The binder covers a mostly beta-sheet surface of D-aminoacyl-tRNA deacylase from Deinococcus radiodurans: a strand available for backbone pairing, a hydrophobic patch beside it, and the surrounding loops.

Target sequence: MRAVVQRVTRAKCTVDGAVTGETGPGLLVLLGVAPQDSADTARTLAAKLAKLRIFNDDAGKMNRSVQDIGGGVLSISQFTLFADTSRGNRPSFTGAASPKQGRELYAEFNAALRALGLPVGEGVFGAHMDIELVNDGPVTVTLDI

Starting minibinder, 91 residues: MKIRVPFSPRSSRFVQTLSIDPDGRQRVRFSDENGTDSYEVEVAPDFLVVVAGEPKEGRARVLLLSRDEIREFELRPKDASARAKVPFERR

Modelled complex:
């Protein structure tokens, strides 16, 4: 399971002109699910993300987590995060889970973040999504489990 | 694997819009809060584009992120609808 994590001052997802999820200061997370992933994979990734120290302390050093700042998460499913371009210019998506497994484990990941006390905004799995964000930095981190 | 994106210590002032299609195609647009200057780039589905620093002199610096590499590109808007495809290559 892979997450691309962006530190934001705000983020919002819109589908068909309606807001589906948003956050203030916190994280935008793009989540990719692989065929070997489980609910335990989702919980492990959620726990690592919640502890990730990429927010500045009072001295301006990245020593605080999203939990430490009382921040939120906007969580977006993106299966193309498992594309592989290392073997040529044409991407391969054979590492991505089925739509059913992808949807189920995206829901498990979001539930795991909420169980850790984080507010979680969602996109709509498989929809055309417009995500508006203001990068705080920018700071972008990739996590693989 | 963790990857930290290098950045300027100044906060980004640009609003970034990421459009994700059901087939995984992505469009990234950057604009100031007033929409005066904008940049649009369409990328291959396996890449993420982020602003590398505050745009200056109508030039936006962007990072192309993939699983295994980070590349920096410079984009110039010729007008409010300027578009570019960001290439990717094996490294």
């Amino acid at each position: 399971m892979r997450a691309v994590v962006q530190r934001v001052t705000r983020a919002k997802c819109t589908v068909d002109g309606a807001v589906t999820g948003e956050t203030g200061p916190g994280l935008l997370v793009l989540l990719g699910v692989a065929p070997q992933d489980s609910a335990d994979t989702a919980r492990t990734l959620a726990a690592k993300l919640a502890k990730l120290r990429i927010f500045n302390d009072d001295a301006g050093k990245m020593n605080r987590s999203v939990q430490d700042i009382g921040g939120g998460v906007l969580s977006i499913s993106q299966f193309t995060l498992f594309a592989d371009t290392s073997r040529g210019n044409r991407p391969s998506f054979t590492g991505a889970a089925s739509p059913k497994q992808g949807r189920e484990l995206y829901a498990e990941f979001n539930a795991a973040l909420r169980a850790l006390g984080l507010p979680v905004g969602e996109g709509v799995f498989g929809a055309h999504m417009d995500i508006e964000l203001v990068n705080d930095g920018p700071v972008t981190v990739t996590l693989d489990i | 694997m963790k990857i930290r994106v290098p950045f300027s210590p100044r906060s980004s002032r640009f609003v970034q819009t990421l459009s994700i299609d059901p087939d995984g195609r992505q469009r990234v647009r950057f604009s100031d809060e007033n929409g005066t200057d904008s940049y649009e780039v369409e990328v291959a589905p396996d890449f993420l584009v982020v602003v590398a620093g505050e745009p200056k002199e109508g030039r936006a610096r962007v990072l192309l992120l993939s699983r295994d590499e980070i590349r920096e590109f410079e984009l110039r808007p010729k007008d409010a609808s300027a578009r570019a495809k960001v290439p990717f290559e094996r490294r």

The binder's second strand pairs with target M129, I131 and L133, while binder L48 rests against target V4 and L30. All structures and binding effects here are computed, not measured, and may be mistaken. Each step mutates the best binder so far, called the reference.

## Step 1

How does P45->W + R67->N rate for binding? Neutral, most likely, so the reference stays. In the binder's loops, tryptophan trades target T80 for P91, while asparagine replaces a like-charge encounter with target R2 with a hydrogen bond. Gains and losses may cancel.

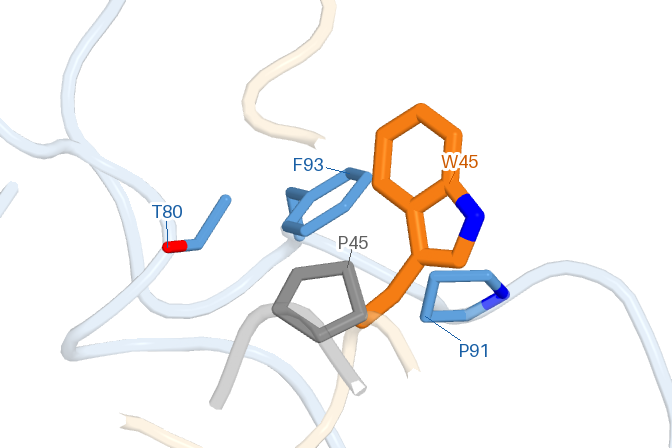
P45->W near target T80, P91 and F93, with the old side chain gray, the new orange and target residues blue. Each close-up shows one of several predicted models, with close polar atoms joined by dashes; a bond that most other predictions lack is treated as absent in the text.

## Step 2

Does V15->T + V51->P enhance binding? Yes, in the prediction, and this becomes the reference. Both new strand residues only graze the target, but binder S12 gains backbone pairing with target G137, and binder R13 a salt bridge to target D136. The benefit may be indirect, through better strand seating.

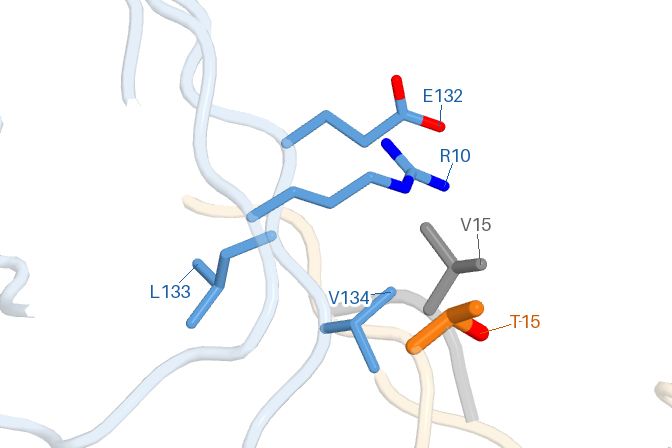
V15->T near target E132, L133 and V134.

## Step 3

How does Q16->F + G24->S compare with the reference? It probably falls far short. No reliable pose emerges to explain why. In the reference, binder Q16 hydrogen-bonds to target N135, and binder G24, on the third strand, skims target Q78 to T80.

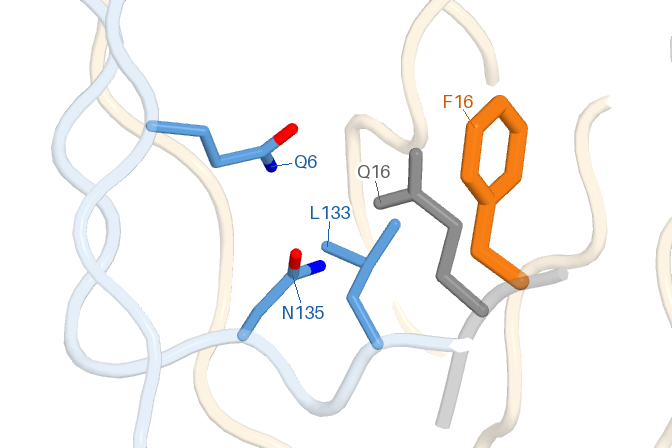
Q16->F near target Q6, L133 and N135.

## Step 4

Is binding worse or better with Q16->F alone? Worse, by prediction. Phenylalanine keeps the pairing and packing with target L133 but cannot reproduce the amide's hydrogen bond to target N135. Binder S12 also loses its pairing. The smaller setback suggests G24->S adds harm in the previous step.

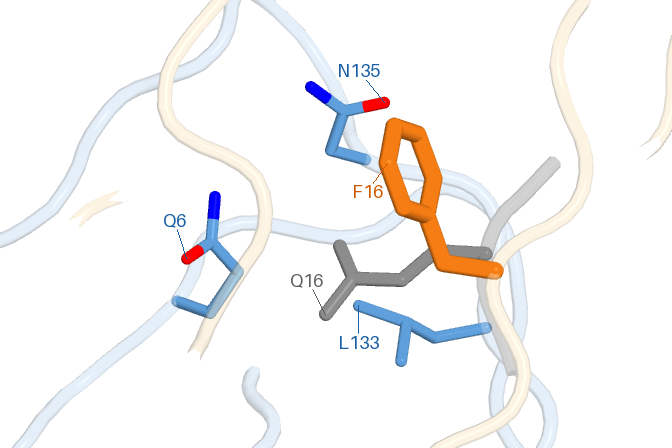
Q16->F beside target Q6, L133 and N135.

## Step 5

How should we rate I3->R + L18->I? Beneficial, most likely, and both carry forward. On the first strand, arginine exchanges target V141 and L143 for L52 and backbone pairing with T142. On the second, isoleucine keeps target I131 and shifts from L30 to L133. Beta-branching suits strands, though either mutation could be responsible.

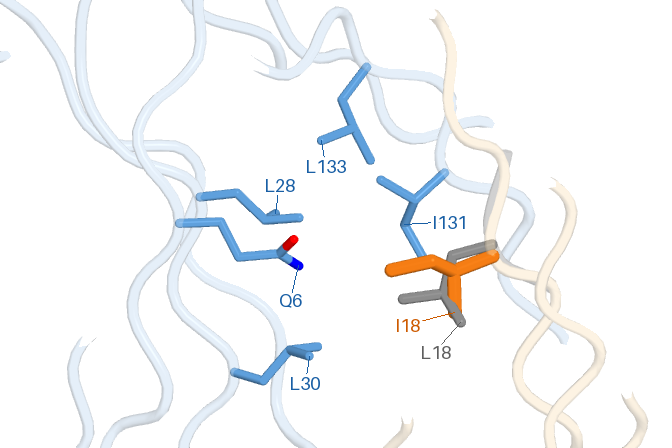
L18->I near target L30, I131 and L133.

## Step 6

Does R13->K + P45->F enhance binding? No, predicted binding diminishes. Lysine preserves the second strand's contact with target T9 and salt bridge to D136, while phenylalanine keeps target F93 and adds P91. Binder L65 loses target V4, but the contacts offer no clear explanation.

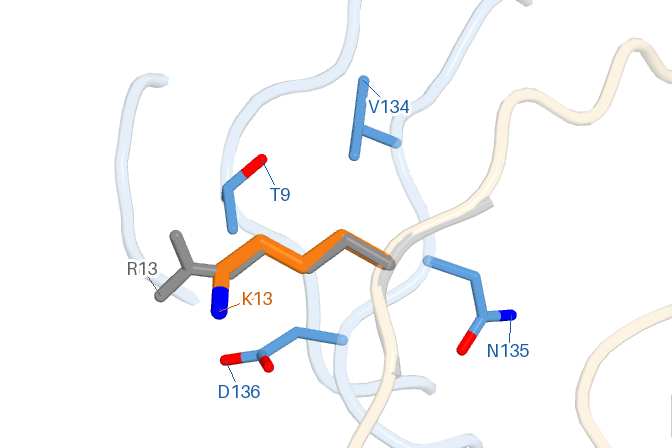
R13->K near target T9 and D136.

## Step 7

How does Q16->V fare against the reference? It probably underperforms by a wide margin. Valine holds target L133 but loses the hydrogen bond to N135, and binder S12 again comes unpaired. A strand-friendly shape apparently cannot replace glutamine's polar reach.

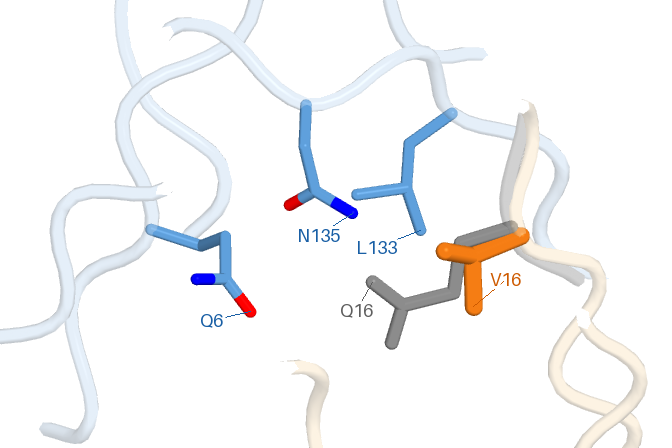
Q16->V near target Q6, L133 and N135.

## Step 8

Is binding worse or better with P6->Y + S11->N? Neither, by prediction. In this binder loop, tyrosine gains backbone pairing with target T140, while asparagine trades a hydrogen bond to target R7 for contact with G137. Further backbone bonds form nearby without evident benefit, and the reference stands.

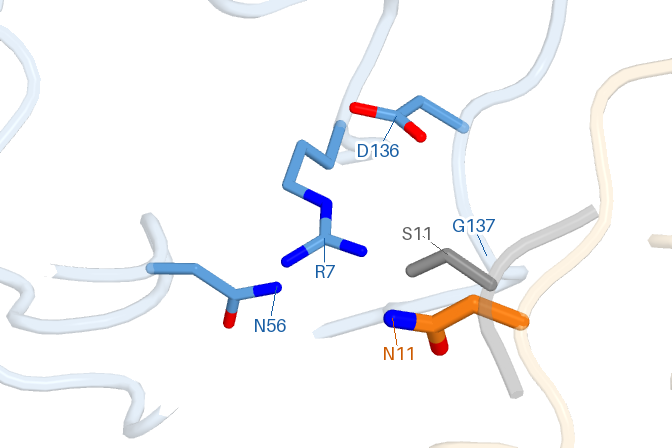
S11->N near target R7 and G137.

## Step 9

How does R3->Y + G24->A rate? Very harmful, most likely, with no dependable pose. In the reference, binder R3 pairs with target T142, and binder G24 bonds through its backbone to target Q78. Both variants replacing this glycine fare badly, hinting at tight space, though neither isolates it.

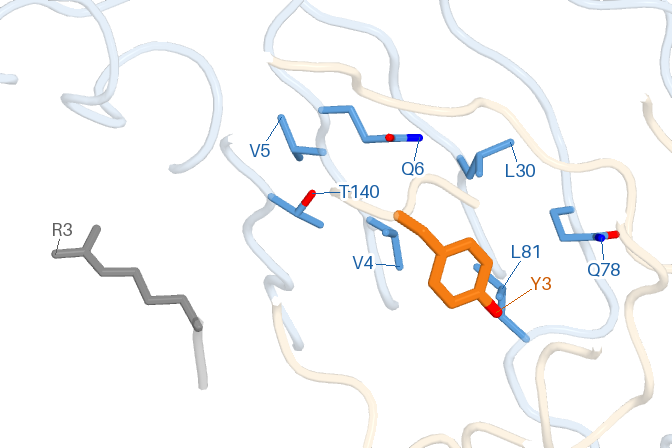
R3->Y laid onto the earlier design's pose, near target V4, Q6, L30 and T140.

## Step 10

Is binding enhanced by F14->D + R67->K? No, it is predicted to fall sharply. Aspartate keeps the second strand's backbone pairing but loses the ring's packing against target N135 and P138. Lysine loses arginine's salt bridge to target D84. Either loss could matter.

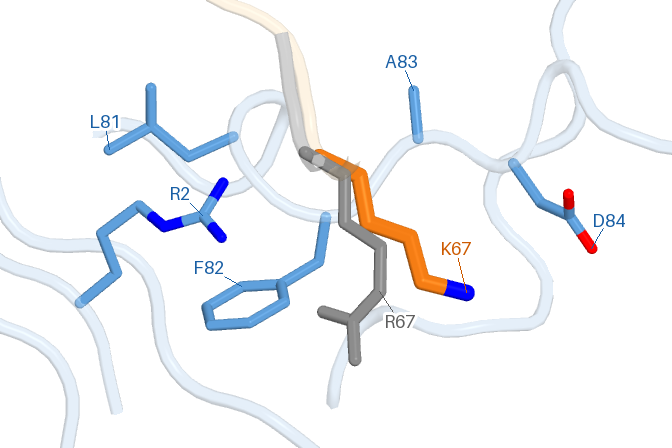
R67->K near target R2 and D84.

## Step 11

How does F14->Y + I20->H compare with the reference? It probably does far worse. Tyrosine also loses the packing against target N135 and P138. Farther along the strand, histidine gains hydrogen bonds to target Q78 and H128 but leaves I131. Added polarity may suit these sites poorly.

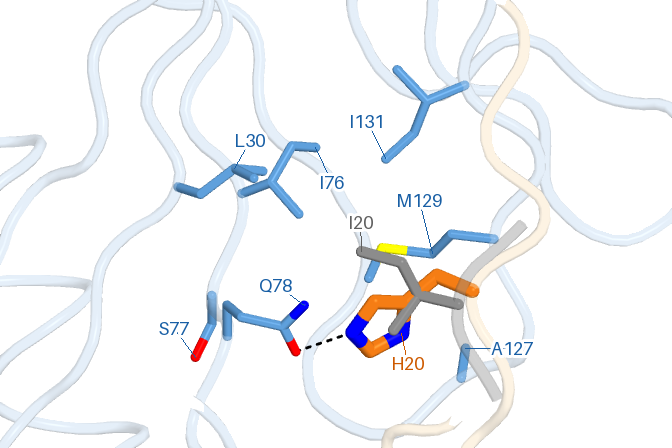
I20->H near target Q78, M129 and I131.

## Step 12

Is binding worse or better with P45->M + S66->G? Worse, as modelled. Methionine exchanges contact with target F93 for a backbone bond to T80. Glycine loses a backbone bond to target R2 and may loosen the binder's sixth strand.

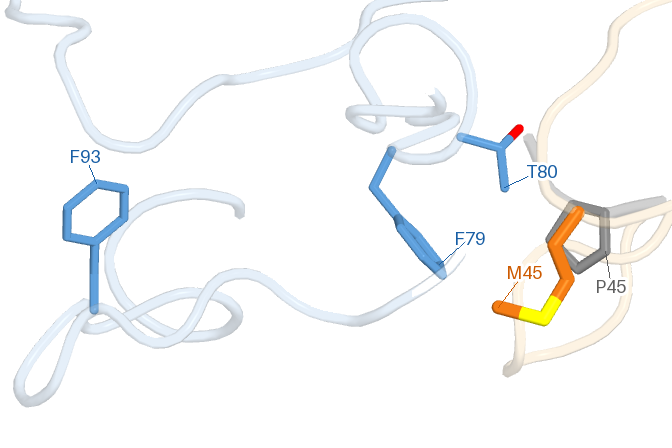
P45->M near target T80 and F93.

## Step 13

How should we rate K2->R + S19->N? Neutral, most likely, so neither is kept. Near the binder's N-terminus, lysine only brushes the target and arginine finds no lasting partner. Asparagine preserves serine's hydrogen bond to target D130, apparently doing the same job.

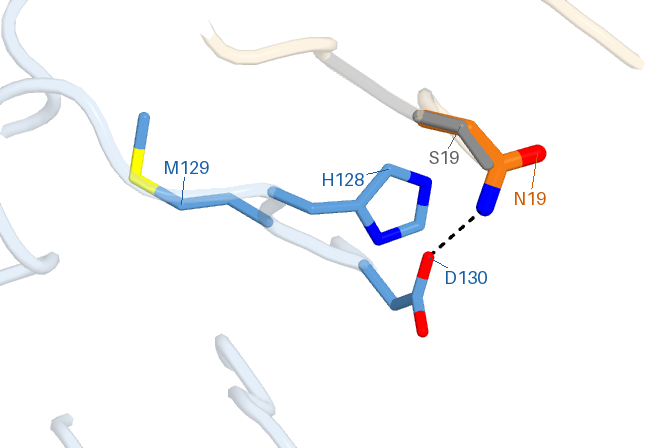
S19->N near target H128, M129 and D130.

## Step 14

Does K2->H + R67->N enhance binding? No, the prediction is essentially unaltered, and the reference stays. Histidine gains contact with target L52 and L143. Asparagine keeps the backbone bond to target R2 and trades the D84 salt bridge for F82 packing. That bridge looks dispensable, casting suspicion on F14->D in step 10.

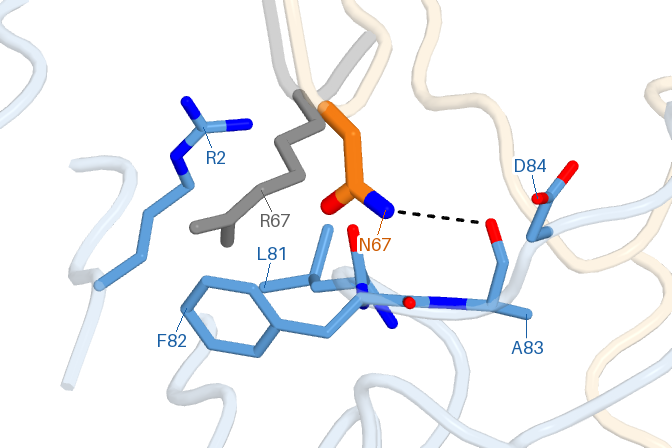
R67->N near target R2, F82 and D84.

## Step 15

How does Q16->M + G53->A fare against the reference? It probably underperforms badly. Alanine, like the loop glycine it replaces, hardly reaches target P138. Methionine approximates glutamine's size and retains target L133 but loses the N135 hydrogen bond, again implicating the amide.

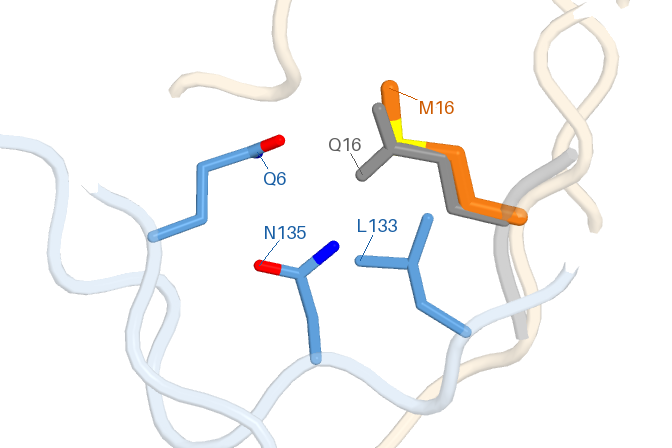
Q16->M near target Q6, L133 and N135.

## Step 16

Is binding worse or better with R3->A + D23->S? It is predicted to be unchanged, and neither is adopted. Alanine gives up contact with target L52 and pairing with T142, while the loop serine merely skirts target T80. Arginine seems unnecessary, suggesting that L18->I matters more in step 5.

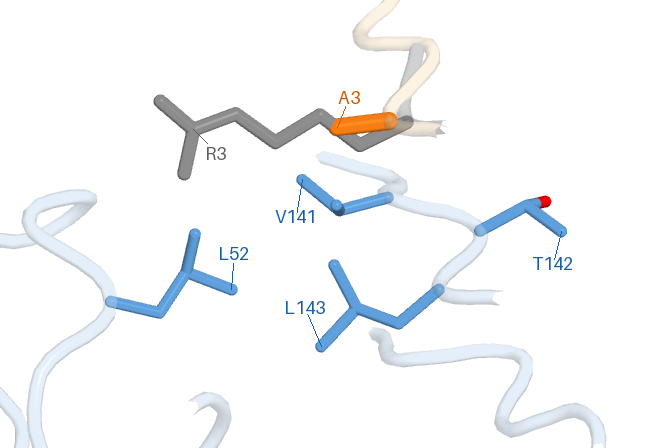
R3->A near target L52 and T142.

## Step 17

How does K2->L + Q16->V rate? Strongly harmful, most likely. Leucine gains packing against target V141 and L143, but valine again forfeits the hydrogen bond to target N135. Binder S12, R13 and F14 lose polar links too, as though that end of the strand were lifting.

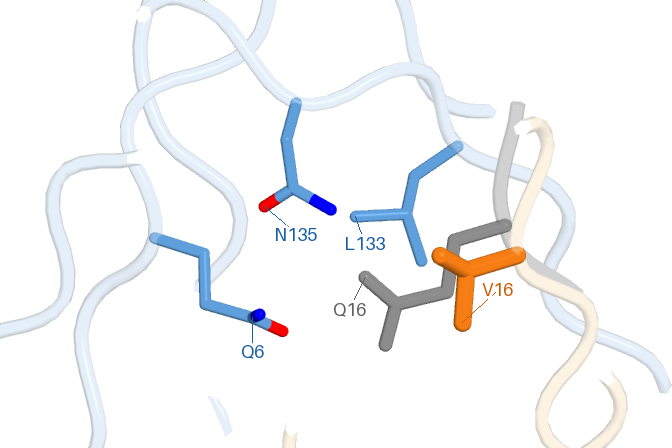
Q16->V beside target Q6, L133 and N135.

## Step 18

Is binding enhanced by D46->E? No, computed binding is about the same, so aspartate stays. Where aspartate only grazes target F93, the longer glutamate reaches target A83, T85 and P91. Extra contact with this target loop seems worth little.

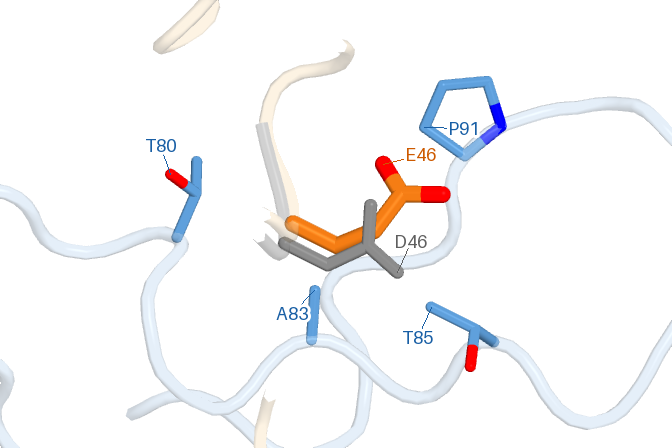
D46->E near target A83, T85 and P91.

## Step 19

How does L65->I compare with the reference? It probably outperforms it, and is kept. Both side chains meet target V4, but binder L48 now also reaches target Q78, and binder D46 reaches target T85. The D84 salt bridge on the target side is lost. Beta-branching may steady the sixth strand and adjust neighboring packing.

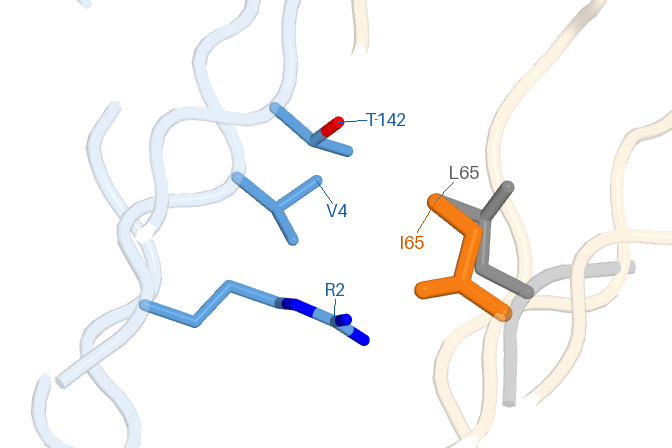
L65->I near target R2, V4 and T142.

## What the target favors

The best design carries I3->R + V15->T + L18->I + V51->P + L65->I and is predicted to bind far better than the start, with a confidently modelled interface.

Final sequence: MKRRVPFSPRSSRFTQTISIDPDGRQRVRFSDENGTDSYEVEVAPDFLVVPAGEPKEGRARVLLISRDEIREFELRPKDASARAKVPFERR

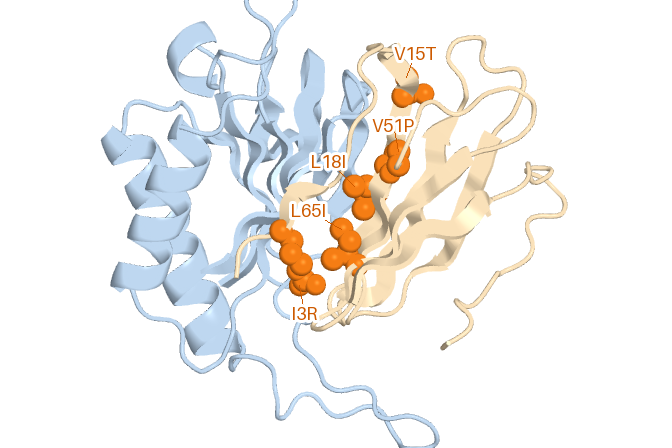
The final complex, with the target pale blue, the binder pale orange and side chains that differ from the start as orange spheres.

The predictions favor a binder strand paired along target M129 to G137. Its clearest requirement is glutamine at 16, whose amide reaches target N135 and, in the final design, Q6. They also favor phenylalanine at 14 against target P138 and isoleucines at 18 and 20 against target I131, though that evidence comes from paired mutations. Binder R13 supplies a positive charge opposite target D136.

Beside the strand, binder L48 and I65 cover the hydrophobic patch around target V4, with isoleucine preferred over leucine at 65. Binder positions 2, 3, 19, 46 and 67 appear to tolerate some change, and extra peripheral contacts bring little. The predictions argue against hydrophobic replacements for binder Q16 and, more tentatively, against added polarity at 14 or 20 and a side chain in place of G24.